Interviewer: A phenylalanine sits just before the end of our target, a bacterial GxxExxY protein, and a 64-residue minibinder is modelled against it.

The target's sequence is: MTELIYKDLSYKITGLIFEIDNIIGHGQSEKVYGDMFEKLLQREKITYKREVYFPIKVEGQLIKKCFFDFLINDKIIIELKANDINYKQVCSQLFKYLKTSNKKLGLIYRFTKGGVRTKRIPLFD

The binder starts as: MNYKNLSQEQLVDQLESFVDILEGEDAGEIISMSFEIVKAMSPELRDELSRKYPKQFKRLEENQ

Here is the predicted structure of the unmutated complex.
């Protein structure tokens, strides 16, 4: 009852990401990682949207246009990174979006020489 | 936000999400939220996390 938000689904997603890393490792383009992730989501029959537009608005006014790589089961926002460029900015942007939307969890995965680095960004209300 | 309703595990999850954001240019709100989260933690957990994230906890202390 007091477990991490979407624990089981996020664990399954992380498993698919590790499967990708086991097959092709680091050094691929983000498009390659996204294409593989999409095929694994389809294999597992997990509902998703890809290249999802998330506008940030204040009082109906568009402040910023944001795109994230995937939205899983209308619940979890996913960003895949092939490198560390703008990583902290992506974390900040994702948290800000969670605050302005009805989403409660973002996951960021980086494919690095040392393996996959995972980041959970929850929003507990 | 009322962090008193969160479990200790949920408090850790939220605080650790902020570790990479605390040093950003718009960190003021994140610092305030982090302070409230730390206040809701058990003393034992606070001590554990302060050893894991010493620079971040020092920054929180400096903004009290």

How do they meet?

Designer: That residue is F124, in the target's tail loop. The binder's first helix runs past it and the strand from K119 to P122, then reaches a target helix bearing K88, S92 and F95. The binder's second helix also rests on F95. These structures and all the effects on binding, however believable, are computed rather than measured. Each design is compared with the template, meaning the best so far.

Interviewer: What does S17G do in the binder's first helix?

Designer: Predicted binding is much stronger, and this becomes the template. Serine leans on target I121, whereas glycine only grazes the strand, and binder D13 gains packing against target R120. Removing the side chain probably lets the helix settle closer.

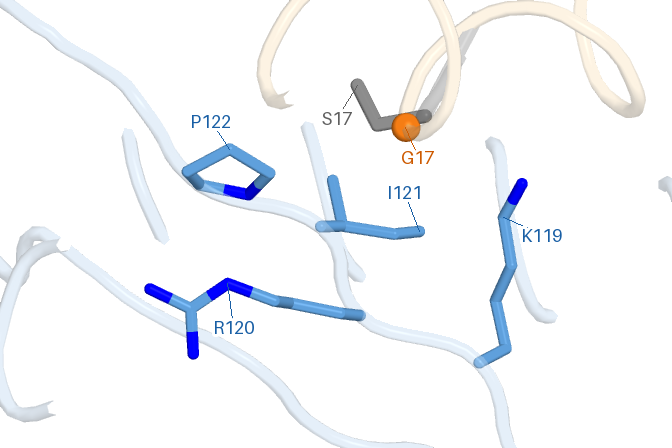
S17G beside target K119, R120, I121 and P122, with the old side chain gray, the new one orange and target residues blue. Throughout, dashed lines are the polar contacts of just the one model drawn; the text counts only contacts that most of the models share.

Interviewer: And V19P/E23Y, further along that helix?

Designer: It underperforms badly in silico. Valine hardly reaches target K119, while proline lies against C91, S92 and F95. Tyrosine gives up glutamate's packing and salt bridge with target K88 and finds no lasting partner. Contacts shift elsewhere too, suggesting that proline, which lacks a backbone hydrogen-bond donor, disturbs the helix, though neither swap is isolated.

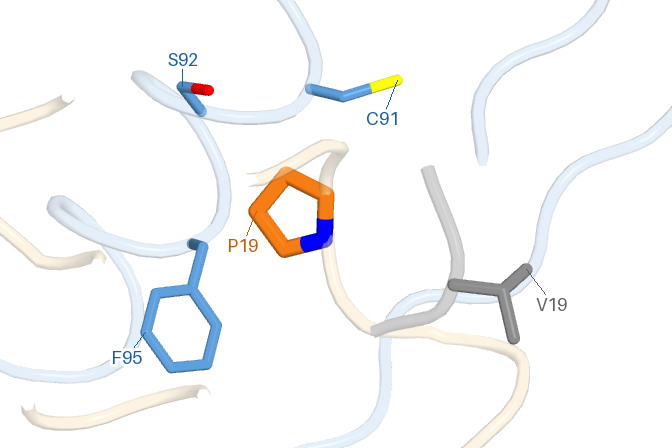
V19P with target C91, S92 and F95, the old binder laid onto the new pose.

Interviewer: What about G24L, in the loop after the helix?

Designer: That is predicted to be helpful, and it joins the template. Glycine only brushes target K88, but leucine packs against both K88 and Q89. The carbon stems of those polar side chains likely offer it a surface to cover. The gain comes even though binder D26 loses a salt bridge to target K96.

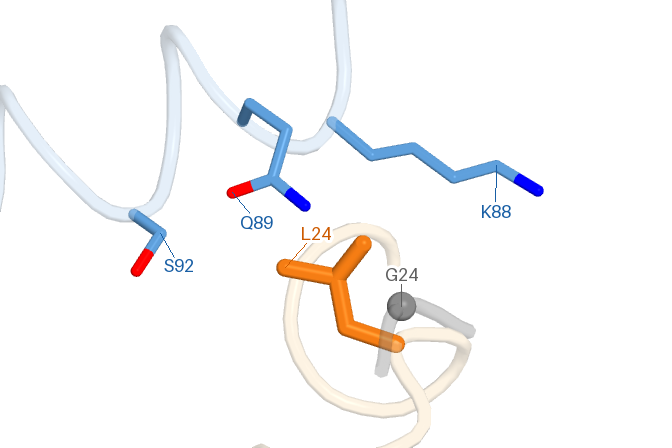
G24L with target K88, Q89 and S92.

Interviewer: How does N5K/I30V fare?

Designer: It is superior by the score, so both swaps carry forward. Binder position 5, in the opening loop, has no steady target contact either way. Position 30, in the second helix, stays against target F95 with one carbon fewer. The contacts don't explain the gain or say which swap supplies it.

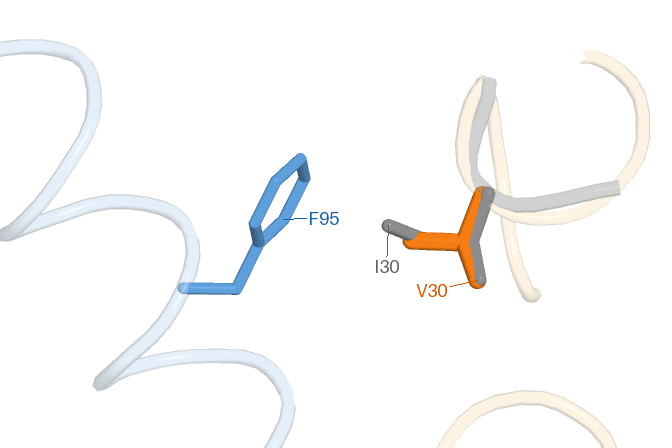
I30V with target F95.

Interviewer: Suppose the template now takes G17S.

Designer: Predicted binding is weaker, so glycine stays. Serine touches target I121 again and makes a backbone hydrogen bond to K119, but binder D20 loses its hydrogen bond to target Y87, and binder E29 comes off target F95. Even a small side chain here seems to disturb the fit further away.

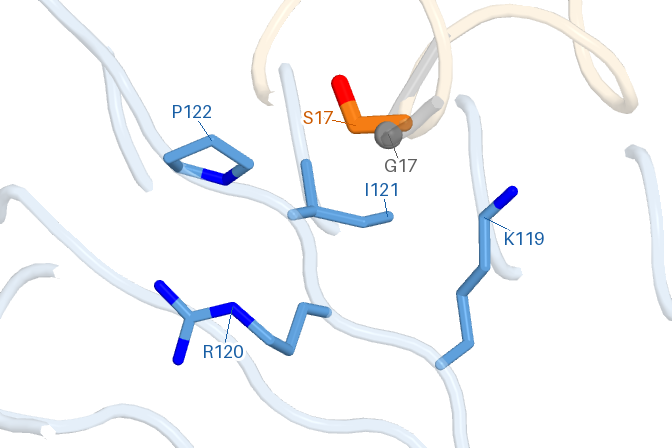
G17S with target K119, R120, I121 and P122.

Interviewer: What happens with E23H, at the end of the first helix?

Designer: The design is less likely to bind, by the model. Glutamate lies along target K88 and pairs with its positive charge, while histidine holds no stable contact. Losing that partner is the probable cost. Binder E9 also comes near the like-charged target E3, although binder D26 regains its salt bridge.

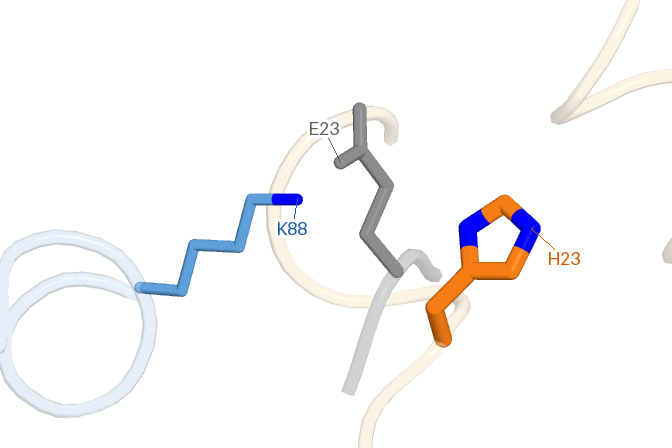
E23H with target K88.

Interviewer: And E25P, in the loop between the first two helices?

Designer: It is predicted to be harmless but no real help, so the template stands. Neither residue keeps contact with the target, and a loop can often accommodate proline's restricted backbone.

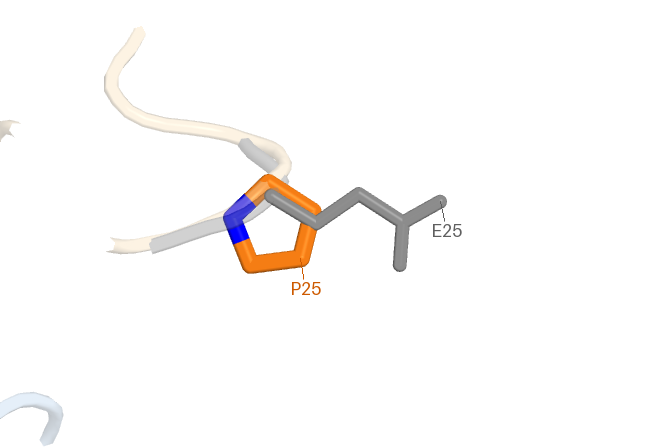
E25P, with no target residue near enough to draw.

Interviewer: Where does S7Q/Q14I land?

Designer: It is inferior by the score. Binder position 7, in the opening loop, loses only a faint touch with target M1 and T2. In the first helix, Q14 hydrogen-bonds to the backbone of target P122 and F124, and isoleucine keeps the packing but cannot make those bonds. That is the likelier cause, though the swaps come together and binder D20 also loses its bond to target Y87.

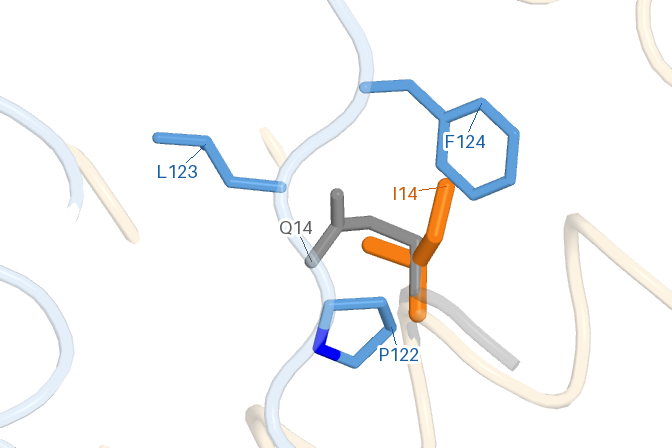
Q14I with target P122, L123 and F124.

Interviewer: What of E9L, early in the first helix?

Designer: Predicted binding is about the same, and the template keeps glutamate. Both side chains rest against target L4, so that contact apparently needs no charge and gains little from a greasier partner.

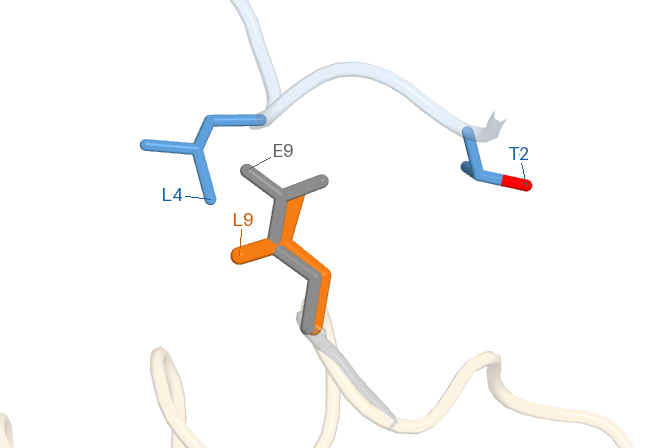
E9L with target T2 and L4.

Interviewer: How about E23L?

Designer: It draws level in silico and isn't adopted. Leucine loses the salt bridge to target K88 but still lies against it. Since histidine loses both and fares worse, packing along the lysine may matter more than pairing with its charge.

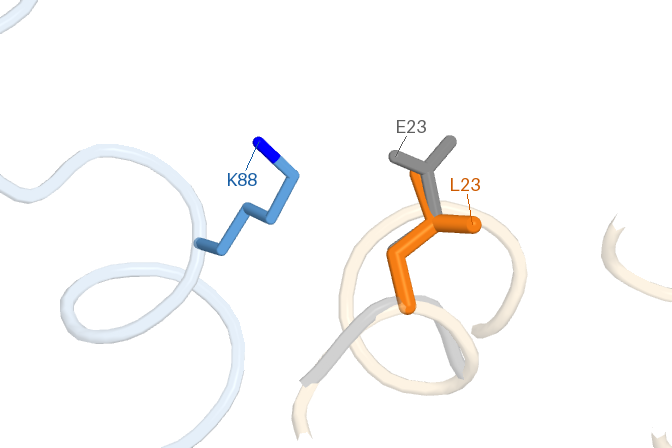
E23L with target K88.

Interviewer: What does Q14E give?

Designer: That swap is predicted to be harmful. Glutamate keeps the packing and backbone hydrogen bond at target F124 but loses both at P122. It has nearly glutamine's shape, yet lacks the amide that can donate a hydrogen bond, which probably matters opposite exposed backbone.

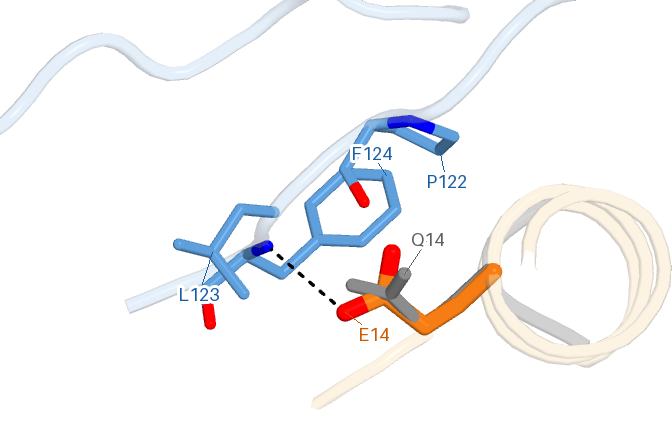
Q14E with target P122, L123 and F124.

Interviewer: And F18R/E23D, both in the first helix?

Designer: The pair underperforms in silico. Arginine still meets target F95, but replaces an aromatic partner with a charged one. The shorter aspartate keeps the salt bridge to target K88 without the packing. Contacts at the target's tail also rearrange, with binder Q14 losing its bond to P122. Either swap could be responsible.

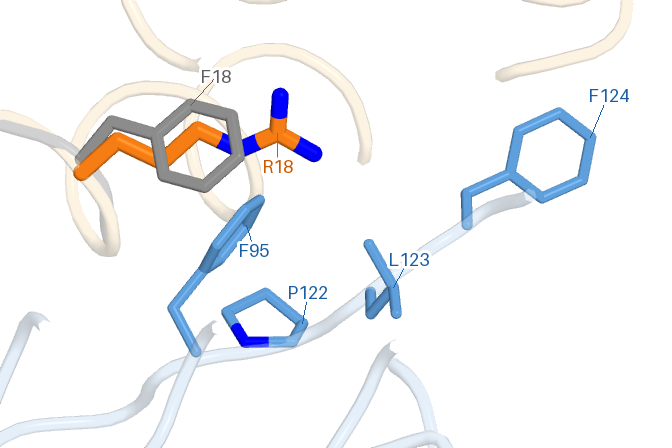
F18R with target F95, P122, L123 and F124.

Interviewer: How does E16L/I21T compare, in the same helix?

Designer: Predicted binding is weaker. Position 16 bonds to target K119 through its backbone, and leucine preserves that. I21 spans target C91, S92 and F95, whereas threonine reaches only S92, hydrogen-bonding to its backbone. The new bond may not repay the lost hydrophobic cover, though E16L could contribute.

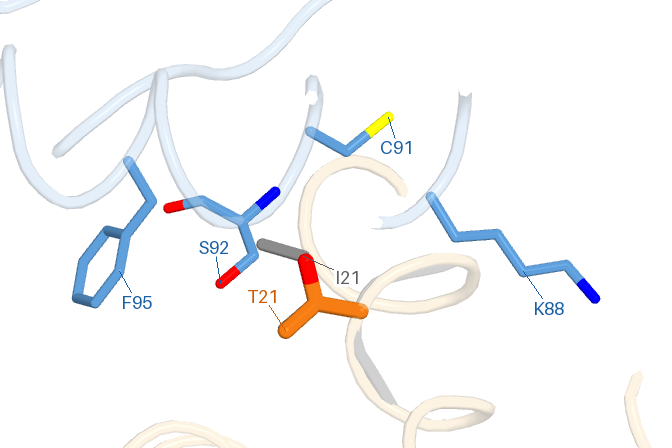
I21T with target K88, C91, S92 and F95.

Interviewer: What about the neighbouring swaps D20P/I21M?

Designer: By the model, that design is less likely to bind. Proline touches target Y87, C91 and K119, but forfeits aspartate's hydrogen bond to Y87 and salt bridge to K119. Methionine keeps isoleucine's partners and adds target I121. Lost polar bonds and strain in the helix plausibly outweigh the added packing, but the two effects can't be separated.

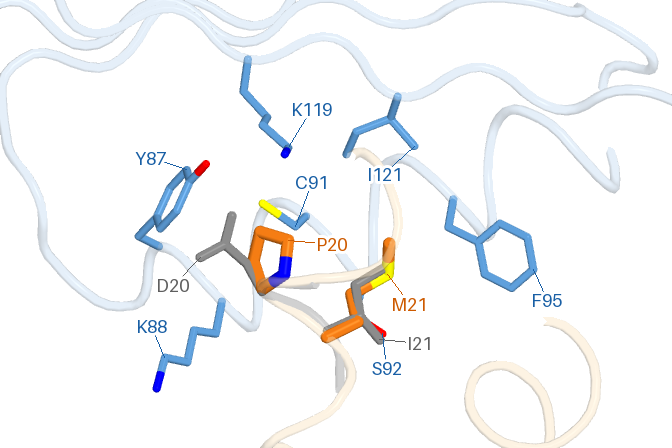
I21M and D20P with target Y87, K88, C91, S92, F95, K119 and I121.

Interviewer: And Q14V/E23D?

Designer: It comes out inferior by the score. Valine sits against target P122 and F124 without glutamine's hydrogen bonds. Aspartate here retains both packing and salt bridge with target K88, so suspicion falls mainly on position 14.

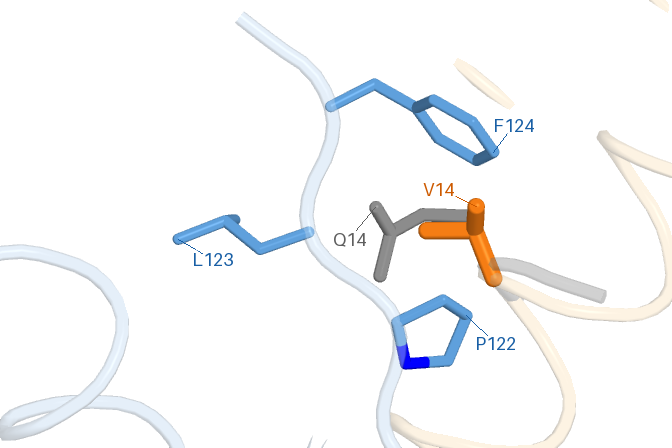
Q14V with target P122, L123 and F124.

Interviewer: What comes of I21R/L24V?

Designer: Predicted binding is far weaker. Arginine hydrogen-bonds to target S92 but leaves C91 and F95, and brings its positive charge near target K96. Valine reaches target K88 but no longer Q89, and binder E23 stops packing against K88. Repulsion and thinner packing probably combine.

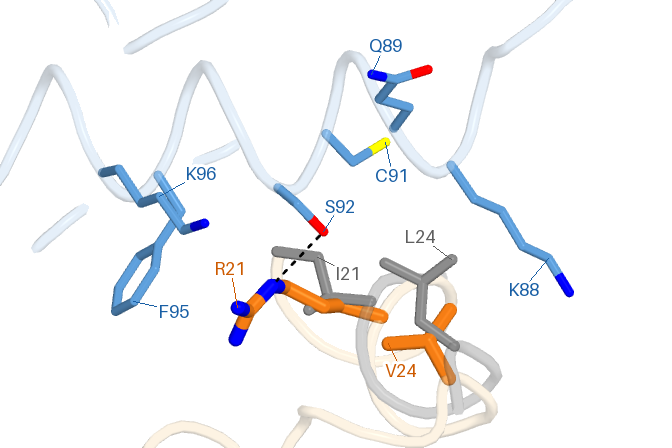
I21R and L24V with target K88, Q89, C91, S92, F95 and K96.

Interviewer: How does G17R/E29V do?

Designer: It underperforms severely in silico. The model cannot place this binder reliably, so there are no new contacts to interpret. In the template, G17 lies close to the target strand, and E29, in the second helix, touches target F95 and forms a salt bridge with K99. Arginine may simply not fit, and valine cannot pair with a charge, but both are inferences.

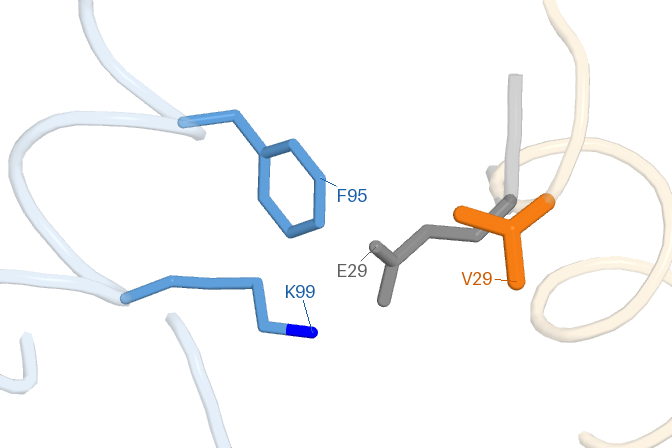
E29V with target F95 and K99, the variant laid onto the earlier design's pose.

Interviewer: And Q14K?

Designer: It is predicted to be harmful. Lysine still packs against target P122 and F124, but bonds only to the backbone of F124. Binder M1 and Q10 slip off that phenylalanine, and binder D20 loses its bond to target Y87. Every replacement for Q14 loses the hydrogen bond to P122, which suggests that the double attachment is what counts.

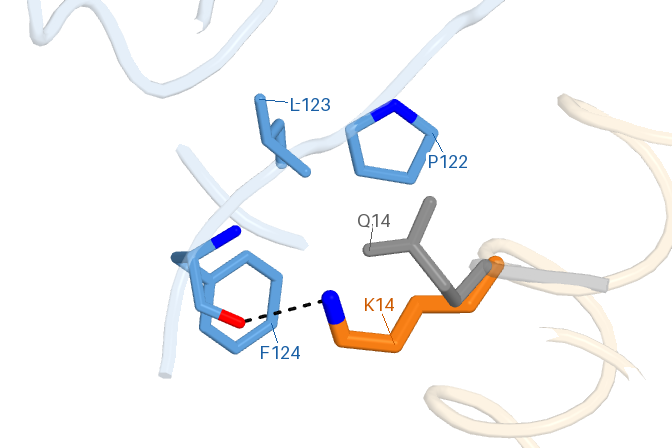
Q14K with target P122, L123 and F124.

Interviewer: Which design is best overall?

Designer: The template carrying N5K/S17G/G24L/I30V. Its predicted binding is far stronger than the start's, and its interface is modelled with confidence.

Its sequence is: MNYKKLSQEQLVDQLEGFVDILELEDAGEVISMSFEIVKAMSPELRDELSRKYPKQFKRLEENQ

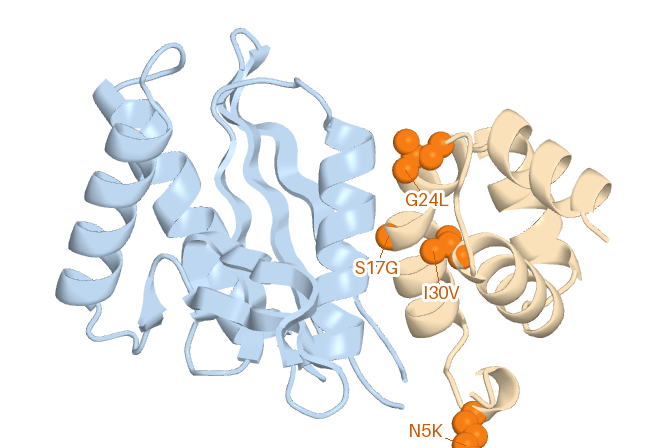
The whole final complex, with the target pale blue, the binder pale orange and side chains that differ from the start as orange spheres.

Interviewer: So what does this target want from a binder?

Designer: The predictions favor a first helix lying close to the target strand, with glycine at binder position 17 to leave room. They favor glutamine at 14, bonding to the backbone of target P122 and F124, and hydrophobic isoleucine at 21, covering target C91, S92 and F95. At target K88, they prefer leucine at 24 and a side chain at 23 that packs along the lysine, whether glutamate or leucine.

The best design also gathers binder F18, V30 and M33 around target F95, and pairs binder D13, D20 and E29 with target R120, K119 and K99, respectively, though those contributions aren't isolated. Binder positions 9 and 25 tolerate the swaps tried. The predictions argue against a side chain at 17 or any of these replacements for Q14 and, less certainly because the swaps come in pairs, against proline within the first helix, charge at 18, and polar or charged residues at 21.